# Reading a Helical Binder Against a Fibronectin Type-III Surface

## The site and the starting contacts

The target is a fibronectin type-III domain-containing protein from Xylariales, a group of fungi; the sequence may be one domain of it. The binder is a 94-residue helical minibinder.

Target sequence: MKAAASTGSLYVWQATDFSFGCGSAACGIGFNVTAPAGYIAPSSSTSTSNPTTSPAPAFDVQCGVQYGVSAPWTDCTPNGAPEGGYETSSDSKVQVRWDAGNGTAPPYRVRVSHTWYDGAAGARWNATGEGSSAGAADFEVRGTRLVGEVT

Starting binder sequence: SDFAKAADLIFDILQDAKQNGLMNRSLQKVLIQILAALTQIQAGLSSSSAFVEEAKELIERLEKVADQYPEGSEIREKLEALIELLKKIRAEQQ

Modelled complex:
């Protein structure tokens, strides 16, 4: 069975400090997720002379999301930003979803997306990864998709 | 119960902070960690002594976060109410 030999992931992001809890009306999860600068460098096949793309910027964010928010992405908060000064910039934004298939029981499955503007390429890139925790504080978010839109 | 009140106040603060542009990483992180600690003790997944030690540290961090907000502001008042409730819960677990 050859398909299992593929490592598959486009990139890997590190998630840490996972927590889960509930109140009377809601449940929530939280975790940090980080990636180094250049965890992926989107490339155009048309860049046959000089590079026209830039590596993905680093991120280090705190994500928090409540159960039942199945459709919309929730913005994560950058850890290195001055207090109150960072919403994610138009140049780089990280968002989270909780993919809660059977209520609030583990495993806690998440998707994380990183959208950034690449001025060299004139493109907005969106990188998406998936991960889960059964309750472990640390886990990996594995890159599944990178798409771009020329702006 | 006081556990439920604390958890519900945490969610109220999280929503208030998001709606009013007052969220920051320290607030979000400490509130979710407190919620997790409350959930674990209620589920029997941690002992009273483990909770008491963890809550001490979490309350101290929450106090530092609350200091970032102006005295008399609604969010500061809610954070101070949460701190008082957590101290009560912690004392009841000793």
């Amino acid at each position: 069975m050859k398909a299992a030999a593929s490592t598959g992931s486009l990139y890997v992001w590190q998630a840490t400090d996972f927590s889960f809890g509930c109140g009377s009306a809601a449940c929530g999860i939280g975790f940090n997720v980080t990636a180094p600068a250049g965890y992926i460098a989107p490339s155009s096949s048309t860049s046959t002379s000089n590079p026209t793309t830039s590596p993905a910027p680093a991120f280090d964010v705190q994500c928090g999301v409540q159960y039942g928010v199945s459709a919309p992405w929730t913005d994560c908060t950058p850890n290195g930003a001055p207090e109150g000064g960072y919403e994610t910039s138009s140049d780089s934004k990280v968002q989270v979803r909780w993919d809660a298939g059977n209520g609030t029981a583990p495993p806690y499955r998440v998707r994380v997306s990183h959208t950034w503007y690449d001025g060299a390429a004139g493109a907005r890139w969106n990188a998406t990864g998936e991960g889960s925790s059964a309750g472990a504080a640390d886990f990996e978010v594995r890159g599944t998709r990178l798409v771009g839109e020329v702006t | 119960s006081d556990f439920a009140k604390a958890a519900d106040l945490i969610f109220d603060i999280l929503q208030d902070a998001k709606q009013n542009g007052l969220m920051n990483r320290s607030l979000q992180k400490v509130l979710i960690q407190i919620l997790a600690a409350l959930t674990q003790i209620q589920a029997g997944l941690s002992s009273s002594s483990a909770f008491v030690e963890e809550a001490k540290e979490l309350i101290e961090r929450l106090e530092k976060v609350a200091d970032q907000y102006p005295e008399g502001s609604e969010i500061r008042e809610k954070l101070e109410a949460l701190i008082e409730l957590l101290k009560k819960i912690r004392a009841e677990q000793q």

All structures and outcomes here are computed, not measured: a structure prediction model scores each interface, and every effect described below rests on that score.

The site combines strands, including target residues Ser19 to Cys22, Cys27 to Gly30 and Gln62 to Gln66, with loops around Ser24 and Asn79. In the starting model, two binder helices cover it. On helix 1, binder Ala7 sat against target Gly23, Asp8 hydrogen-bonded to Ser24, and Phe11 covered Ala26, Cys27, Gly28 and Gln66. On helix 2, Arg25 lay against Asn79, Gln28 against Gln62, Ile32 against Ser19, and Leu35 against Gly21 and Cys22. Lys29 formed a salt bridge with Asp17, and Thr39 touched Gly21 and hydrogen-bonded to the backbone of Cys22. This starting design was the first reference.

## Ser24, the Gly21–Cys22 strand and Asp17

The first candidate carried two binder mutations, Asp8 to Asn and Leu35 to Arg. It was inferior by the score, so the reference stayed. Asp8 had bonded to the side chain and backbone of target Ser24, and Leu35 had covered Gly21 and Cys22; the model placed neither replacement with confidence. Arginine probably suits Leu35's nonpolar role poorly, but the two effects cannot be separated.

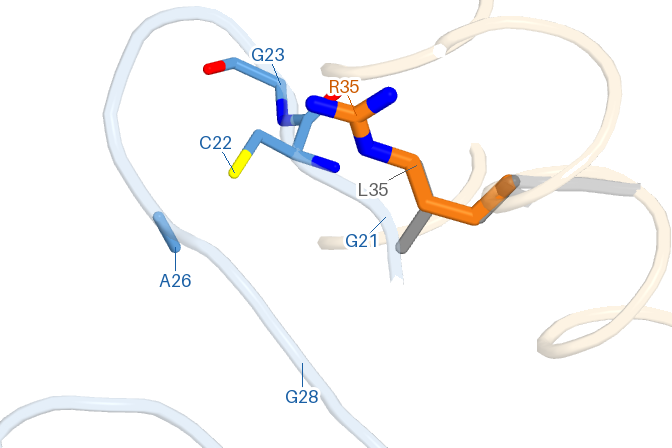
Leu35 to Arg near target Gly21, Cys22, Gly23, Ala26 and Gly28, with the old side chain gray, the new one orange and target residues blue; the variant is laid onto the earlier design's pose. The close-ups each come from a single predicted structure, whose polar contacts are dashed; the text counts only contacts that most of the models share.

The next candidate had one mutation, Asp8 to Glu. Its predicted affinity was lower, and it was set aside. Glutamate keeps the negative charge, yet the hydrogen bonds to target Ser24 could no longer be read from a trustworthy placement. The longer side chain may simply fit less well here.

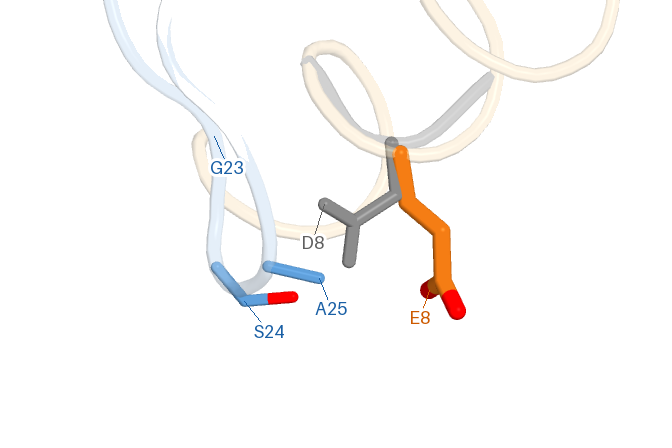
Asp8 to Glu, laid onto the earlier design's pose, with target Gly23, Ser24 and Ala25.

Lys29 to Arg on helix 2 was then combined with Gln68 to Glu on helix 3. This candidate scored level with the reference, which was kept. Arg29 held the salt bridge with target Asp17 but lost Lys29's packing against Gln62, while the unchanged Gln28 gained a hydrogen bond to Thr77. Residue 68 had only grazed target Glu83 and now made no lasting contact. Preserving the positive charge probably preserved the main interaction.

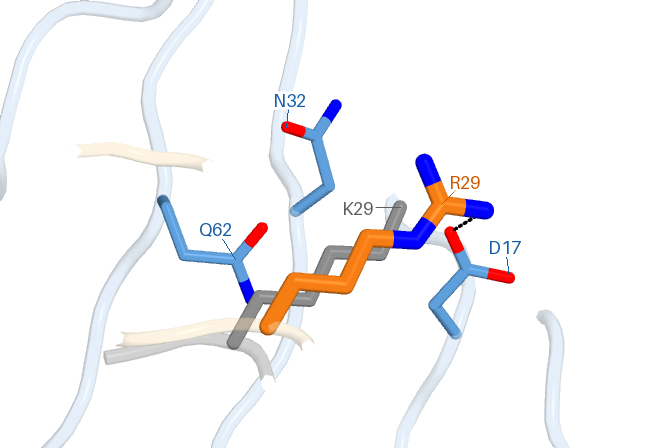
Lys29 to Arg, with target Asp17, Asn32 and Gln62.

Leu35 to Glu was tested alone. The candidate was less likely to bind, by the model, and the reference did not change. Leu35's contacts with target Gly21 and Cys22 gave way to an uncertain placement. A charged side chain is probably costly where leucine had made nonpolar contact.

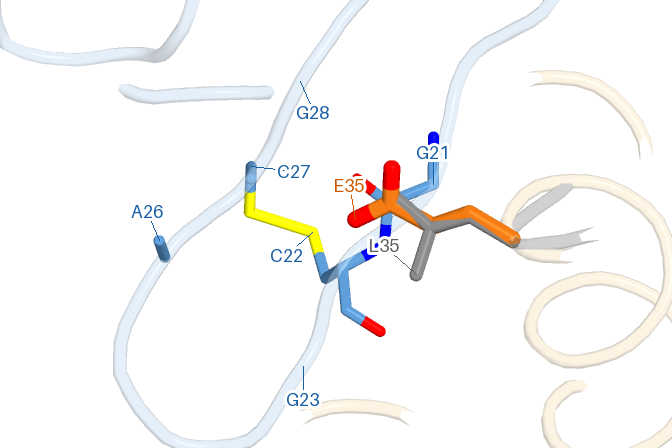
Leu35 to Glu, laid onto the earlier design's pose, with target Gly21, Cys22, Gly23, Ala26, Cys27 and Gly28.

Another candidate changed Asp8 to Pro. It scored below the reference and was not carried forward. Proline has no carboxylate with which to replace the hydrogen bonds to target Ser24, which probably contributed, though its own position was not predicted with confidence.

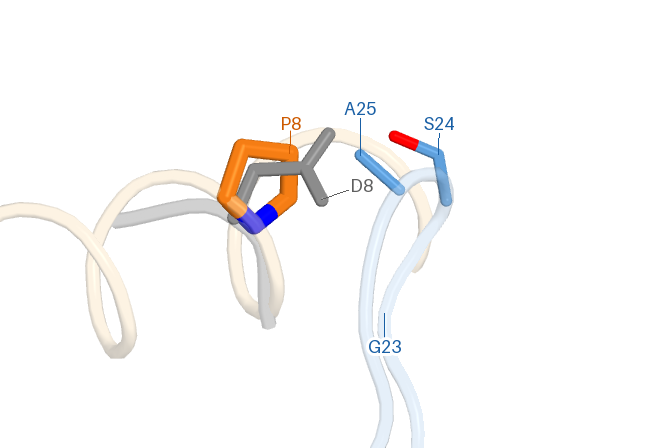
Asp8 to Pro, laid onto the earlier design's pose, with target Gly23, Ser24 and Ala25.

Three mutations came next: Lys29 to Glu, Ala36 to Leu and Gln68 to Phe. Together they were inferior by the score, leaving the reference in place. Lys29 had paired with target Asp17, whereas Ala36 had only brushed Ser19, Phe20 and Gly21, and Gln68 had been marginal at Glu83. None of the new side chains was placed reliably. Glutamate would bring like charge toward Asp17, a likely penalty, but the other two changes may also have mattered.

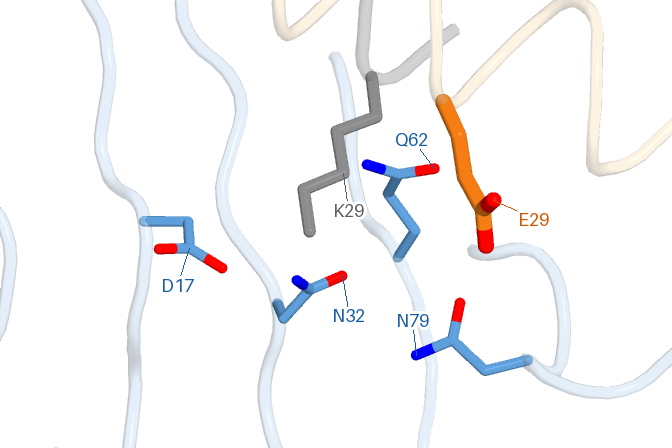
Lys29 to Glu, with target Asp17, Asn32, Gln62 and Asn79.

## The Asn79 loop and the Gln62–Gly64 strand

At the start of helix 2, Arg25 was changed to Ser. This candidate was far more likely to bind, by the model, and became the new reference. Arg25 had only packed against target Asn79; Ser25 touched both Gln62 and Asn79 and hydrogen-bonded to Asn79. Nearby, Gln28 gained contact with Gly64, Lys29 with Asp17, and Ile32 with Ile29. A small polar residue probably allows a closer fit than arginine.

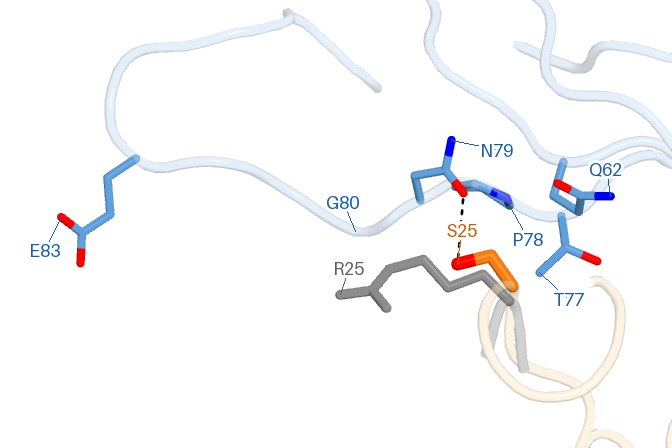
Arg25 to Ser, with target Gln62, Thr77, Pro78, Asn79, Gly80 and Glu83.

On that new reference, Lys18 to Gln, Gln28 to Leu and Ala36 to Val were combined. Predicted affinity was far lower, and the reference was retained. Lys18 had hydrogen-bonded to the backbone of target Gly64, and Gln28 to the backbone of Gln62 while packing on Gln62 and Gly64; Ala36 had made only slight contact. None of the replacements had a dependable position. Leucine's side chain cannot hydrogen-bond, one plausible cost among three changes.

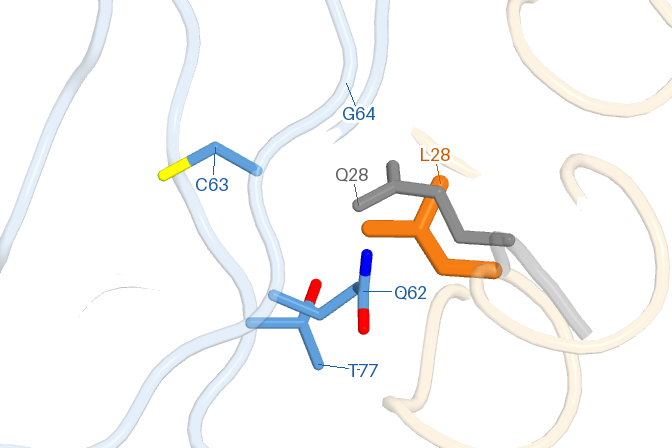
Gln28 to Leu, with target Gln62, Cys63, Gly64 and Thr77.

The following candidate paired Lys29 to Ala with Ile32 to Val. It scored far below the reference, which remained in use. The whole pose shifted. Lys29 had bridged to target Asp17 and packed on it and Gln62, while Ile32 had covered Ser19, Ile29 and Gly30; neither replacement kept a lasting contact, and Gln28 lost its hydrogen bond to the backbone of Gln62. Both new side chains are smaller, which may have weakened the packing, but their shares are unknown.

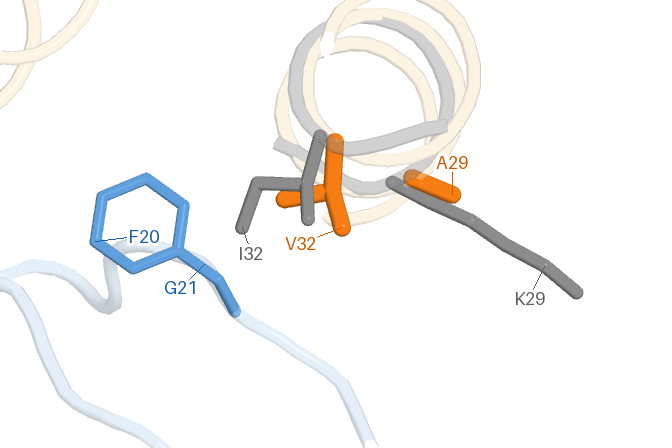
Ile32 to Val and Lys29 to Ala, with the old binder laid onto the new pose, and target Phe20 and Gly21.

## The Ala26–Gly28 strand edge and Ser24

Phe11 to Met was examined alone on helix 1. The score was essentially unchanged, so the reference held. Met11 still packed on target Ala26 and Gln66 but no longer on Cys27 and Gly28. Its sizeable nonpolar side chain probably replaced enough of the ring's contact.

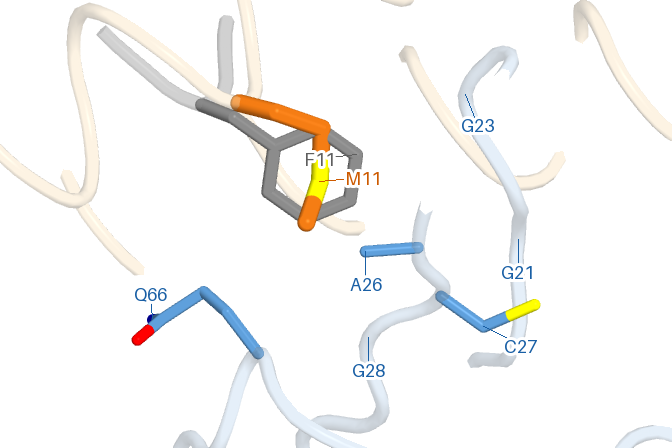
Phe11 to Met, with target Gly21, Gly23, Ala26, Cys27, Gly28 and Gln66.

Phe11 to Tyr was next joined by Lys18 to Thr. The candidate was far inferior by the score and was dropped. Phe11 had covered target Ala26, Cys27, Gly28 and Gln66, and Lys18 had bonded to the backbone of Gly64; the model was unsure of both new side chains. Tyrosine's added polar group may be unwelcome in this packing, but the loss of lysine could equally be responsible.

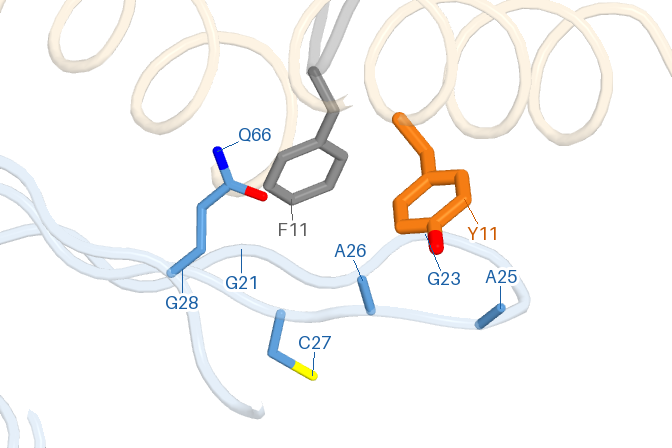
Phe11 to Tyr, with target Gly21, Gly23, Ala25, Ala26, Cys27, Gly28 and Gln66.

Asp8 to Tyr followed as a single mutation. It was far less likely to bind, by the model, and the reference stood. The aspartate's hydrogen bond to target Ser24 was replaced by no reliably placed contact. A bulky, uncharged ring is probably a poor substitute for a short acid.

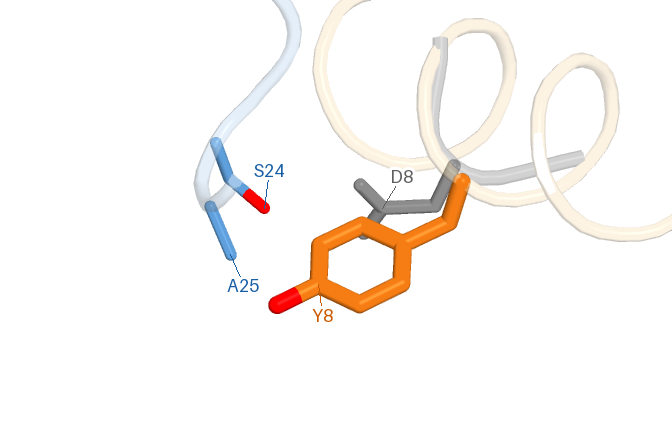
Asp8 to Tyr, laid onto the earlier design's pose, with target Ser24 and Ala25.

## Asp17, Thr77 and the central strands

Ala4 to Leu, Gln33 to Lys and Ile75 to Leu were introduced together. This candidate was superior by the score and became the reference. Leu4 packed on target Gly23, where Ala4 had made no lasting contact, and Lys33 formed a salt bridge with Asp17, where Gln33 had only skimmed Ser19. Residue 75, on helix 4, lacked steady target contact before and after. Asp8 also gained packing on Ser24 and Phe11 on Cys22, while Gln28 lost contact with Gly64 and Lys29 with Asp17. The new opposite-charge pair probably helped, although no mutation was isolated.

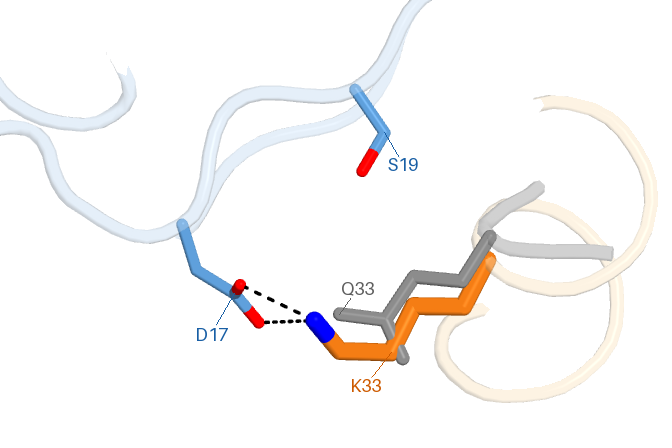
Gln33 to Lys, with target Asp17 and Ser19.

Gln28 to Glu and Ile32 to Phe were then made together. Predicted affinity was higher, and both mutations were carried forward in a new reference. Glu28 kept its packing on target Gln62, exchanged a hydrogen bond to that residue's backbone for one to the backbone of Gly64, and added one to Thr77. Phe32 gave up Ser19 but covered Gly28, Ile29, Gly30 and Gly64. Elsewhere, Lys18 bonded to the backbone of Asp75 and Ala36 packed on Ser19. The larger nonpolar ring probably improved coverage, though Glu28 may share the credit.

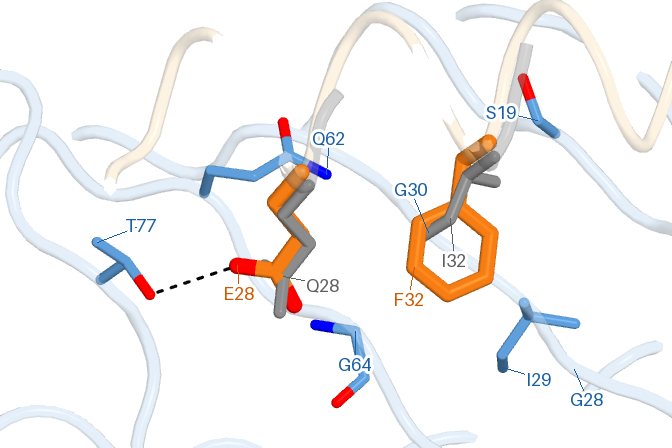
Ile32 to Phe and Gln28 to Glu, with target Ser19, Gly28, Ile29, Gly30, Gln62, Gly64 and Thr77.

## Gln66, Ser24 and the Asn79 loop

Phe11 to Leu, Gln15 to Asn and Lys29 to Ala formed another candidate. It scored about even with the reference, which was kept. Leu11 retained target Ala26 and Gln66, lost Cys22, Cys27 and Gly28, and gained a backbone hydrogen bond to Gln66. Asn15 preserved Gln15's hydrogen bond to Gln66. Ala29 gave up Lys29's hydrogen bond to Asn79 and most of its contact with Gln62. Leucine probably sufficed because it is also nonpolar, although opposing effects could be hidden in the combination.

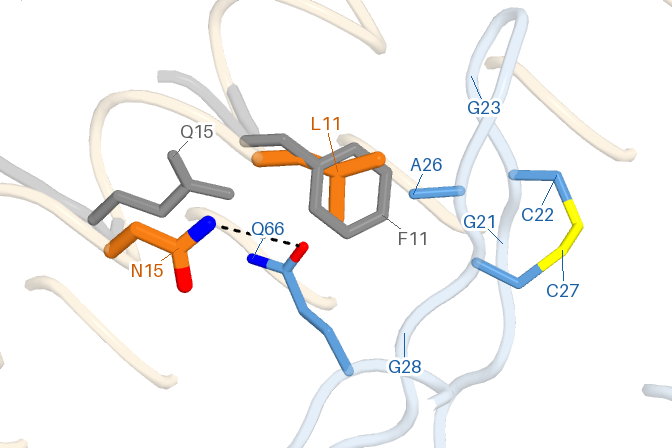
Phe11 to Leu and Gln15 to Asn, with target Gly21, Cys22, Gly23, Ala26, Cys27, Gly28 and Gln66.

Asp8 to Gly was coupled with Leu35 to Met. The pair scored far below the reference and was rejected. The pose moved: Gly8 made a backbone-to-backbone hydrogen bond with target Cys22 in place of Asp8's contacts with Ser24. Met35 widened Leu35's contact from Gly21 to Ser19 and Phe20 as well, but Leu4 lost Gly23 and Phe11 lost Cys22 and Ala26. Glycine has no side chain to replace the acid, a probable cause, though methionine's effect was not isolated.

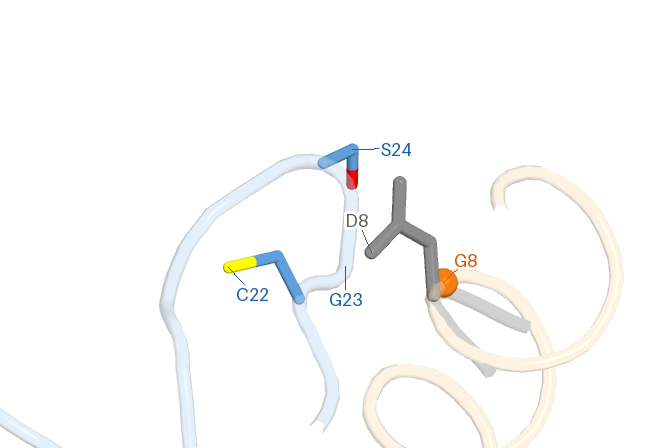
Asp8 to Gly, with the old binder laid onto the new pose, and target Cys22, Gly23 and Ser24.

Lys29 to Arg was tested alone on the same reference. The score barely moved, and the reference was unchanged. Arg29 still packed on target Gln62 and hydrogen-bonded to Asn32, Gln62 and Asn79, whereas Lys29 had bonded only to Asn79. The contacts do not explain why these additions brought no predicted gain.

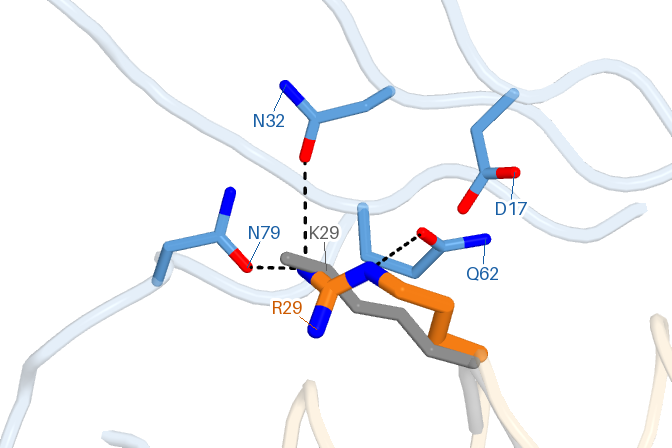
Lys29 to Arg, with target Asp17, Asn32, Gln62 and Asn79.

## The complete interface

The best design overall was therefore the reference carrying Ala4 to Leu, Arg25 to Ser, Gln28 to Glu, Ile32 to Phe, Gln33 to Lys and Ile75 to Leu. By the score it was far superior to the starting design, and its interface was predicted with confidence.

Final binder sequence: SDFLKAADLIFDILQDAKQNGLMNSSLEKVLFKILAALTQIQAGLSSSSAFVEEAKELIERLEKVADQYPEGSELREKLEALIELLKKIRAEQQ

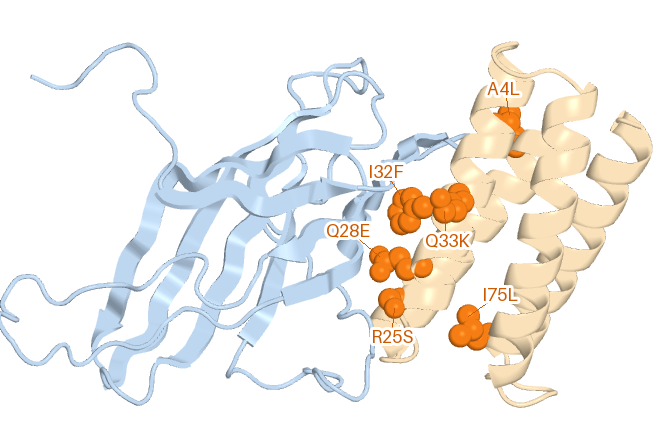
The whole final complex, with the target pale blue, the binder pale orange, and side chains that differ from the start shown as orange spheres.

## What this target wants from a binder

The predictions favor a short acid at binder position 8, facing target Ser24. Every replacement tried there scored lower, including the longer glutamate, although asparagine and glycine came with other mutations.

Nonpolar side chains are favored at positions 11, 32 and 35. At 11, methionine matched phenylalanine, and leucine did so in a combination; tyrosine is best avoided, with the caution that Lys18 changed too. At 32, phenylalanine appeared in an improved pair and valine in a much weaker one. At 35, leucine is the safe choice: glutamate alone was harmful, and arginine appeared in a losing pair.

Near Asn79, a small polar serine at 25 has the clearest support, having been tested alone. Polar groups at 18 and 28 can reach the Gln62–Gly64 strand, with lysine and glutamate present in the best design, though neither was isolated.

A positive charge facing Asp17 is also favored. Lys33 supplies it in the best design, where position 29 tolerated arginine and, in a combination, alanine. Before Lys33 was present, losing the charge at 29 accompanied lower scores, always alongside other mutations. The main things to avoid are charge at 35, bulk or lost acidity at 8, and a negative charge facing Asp17.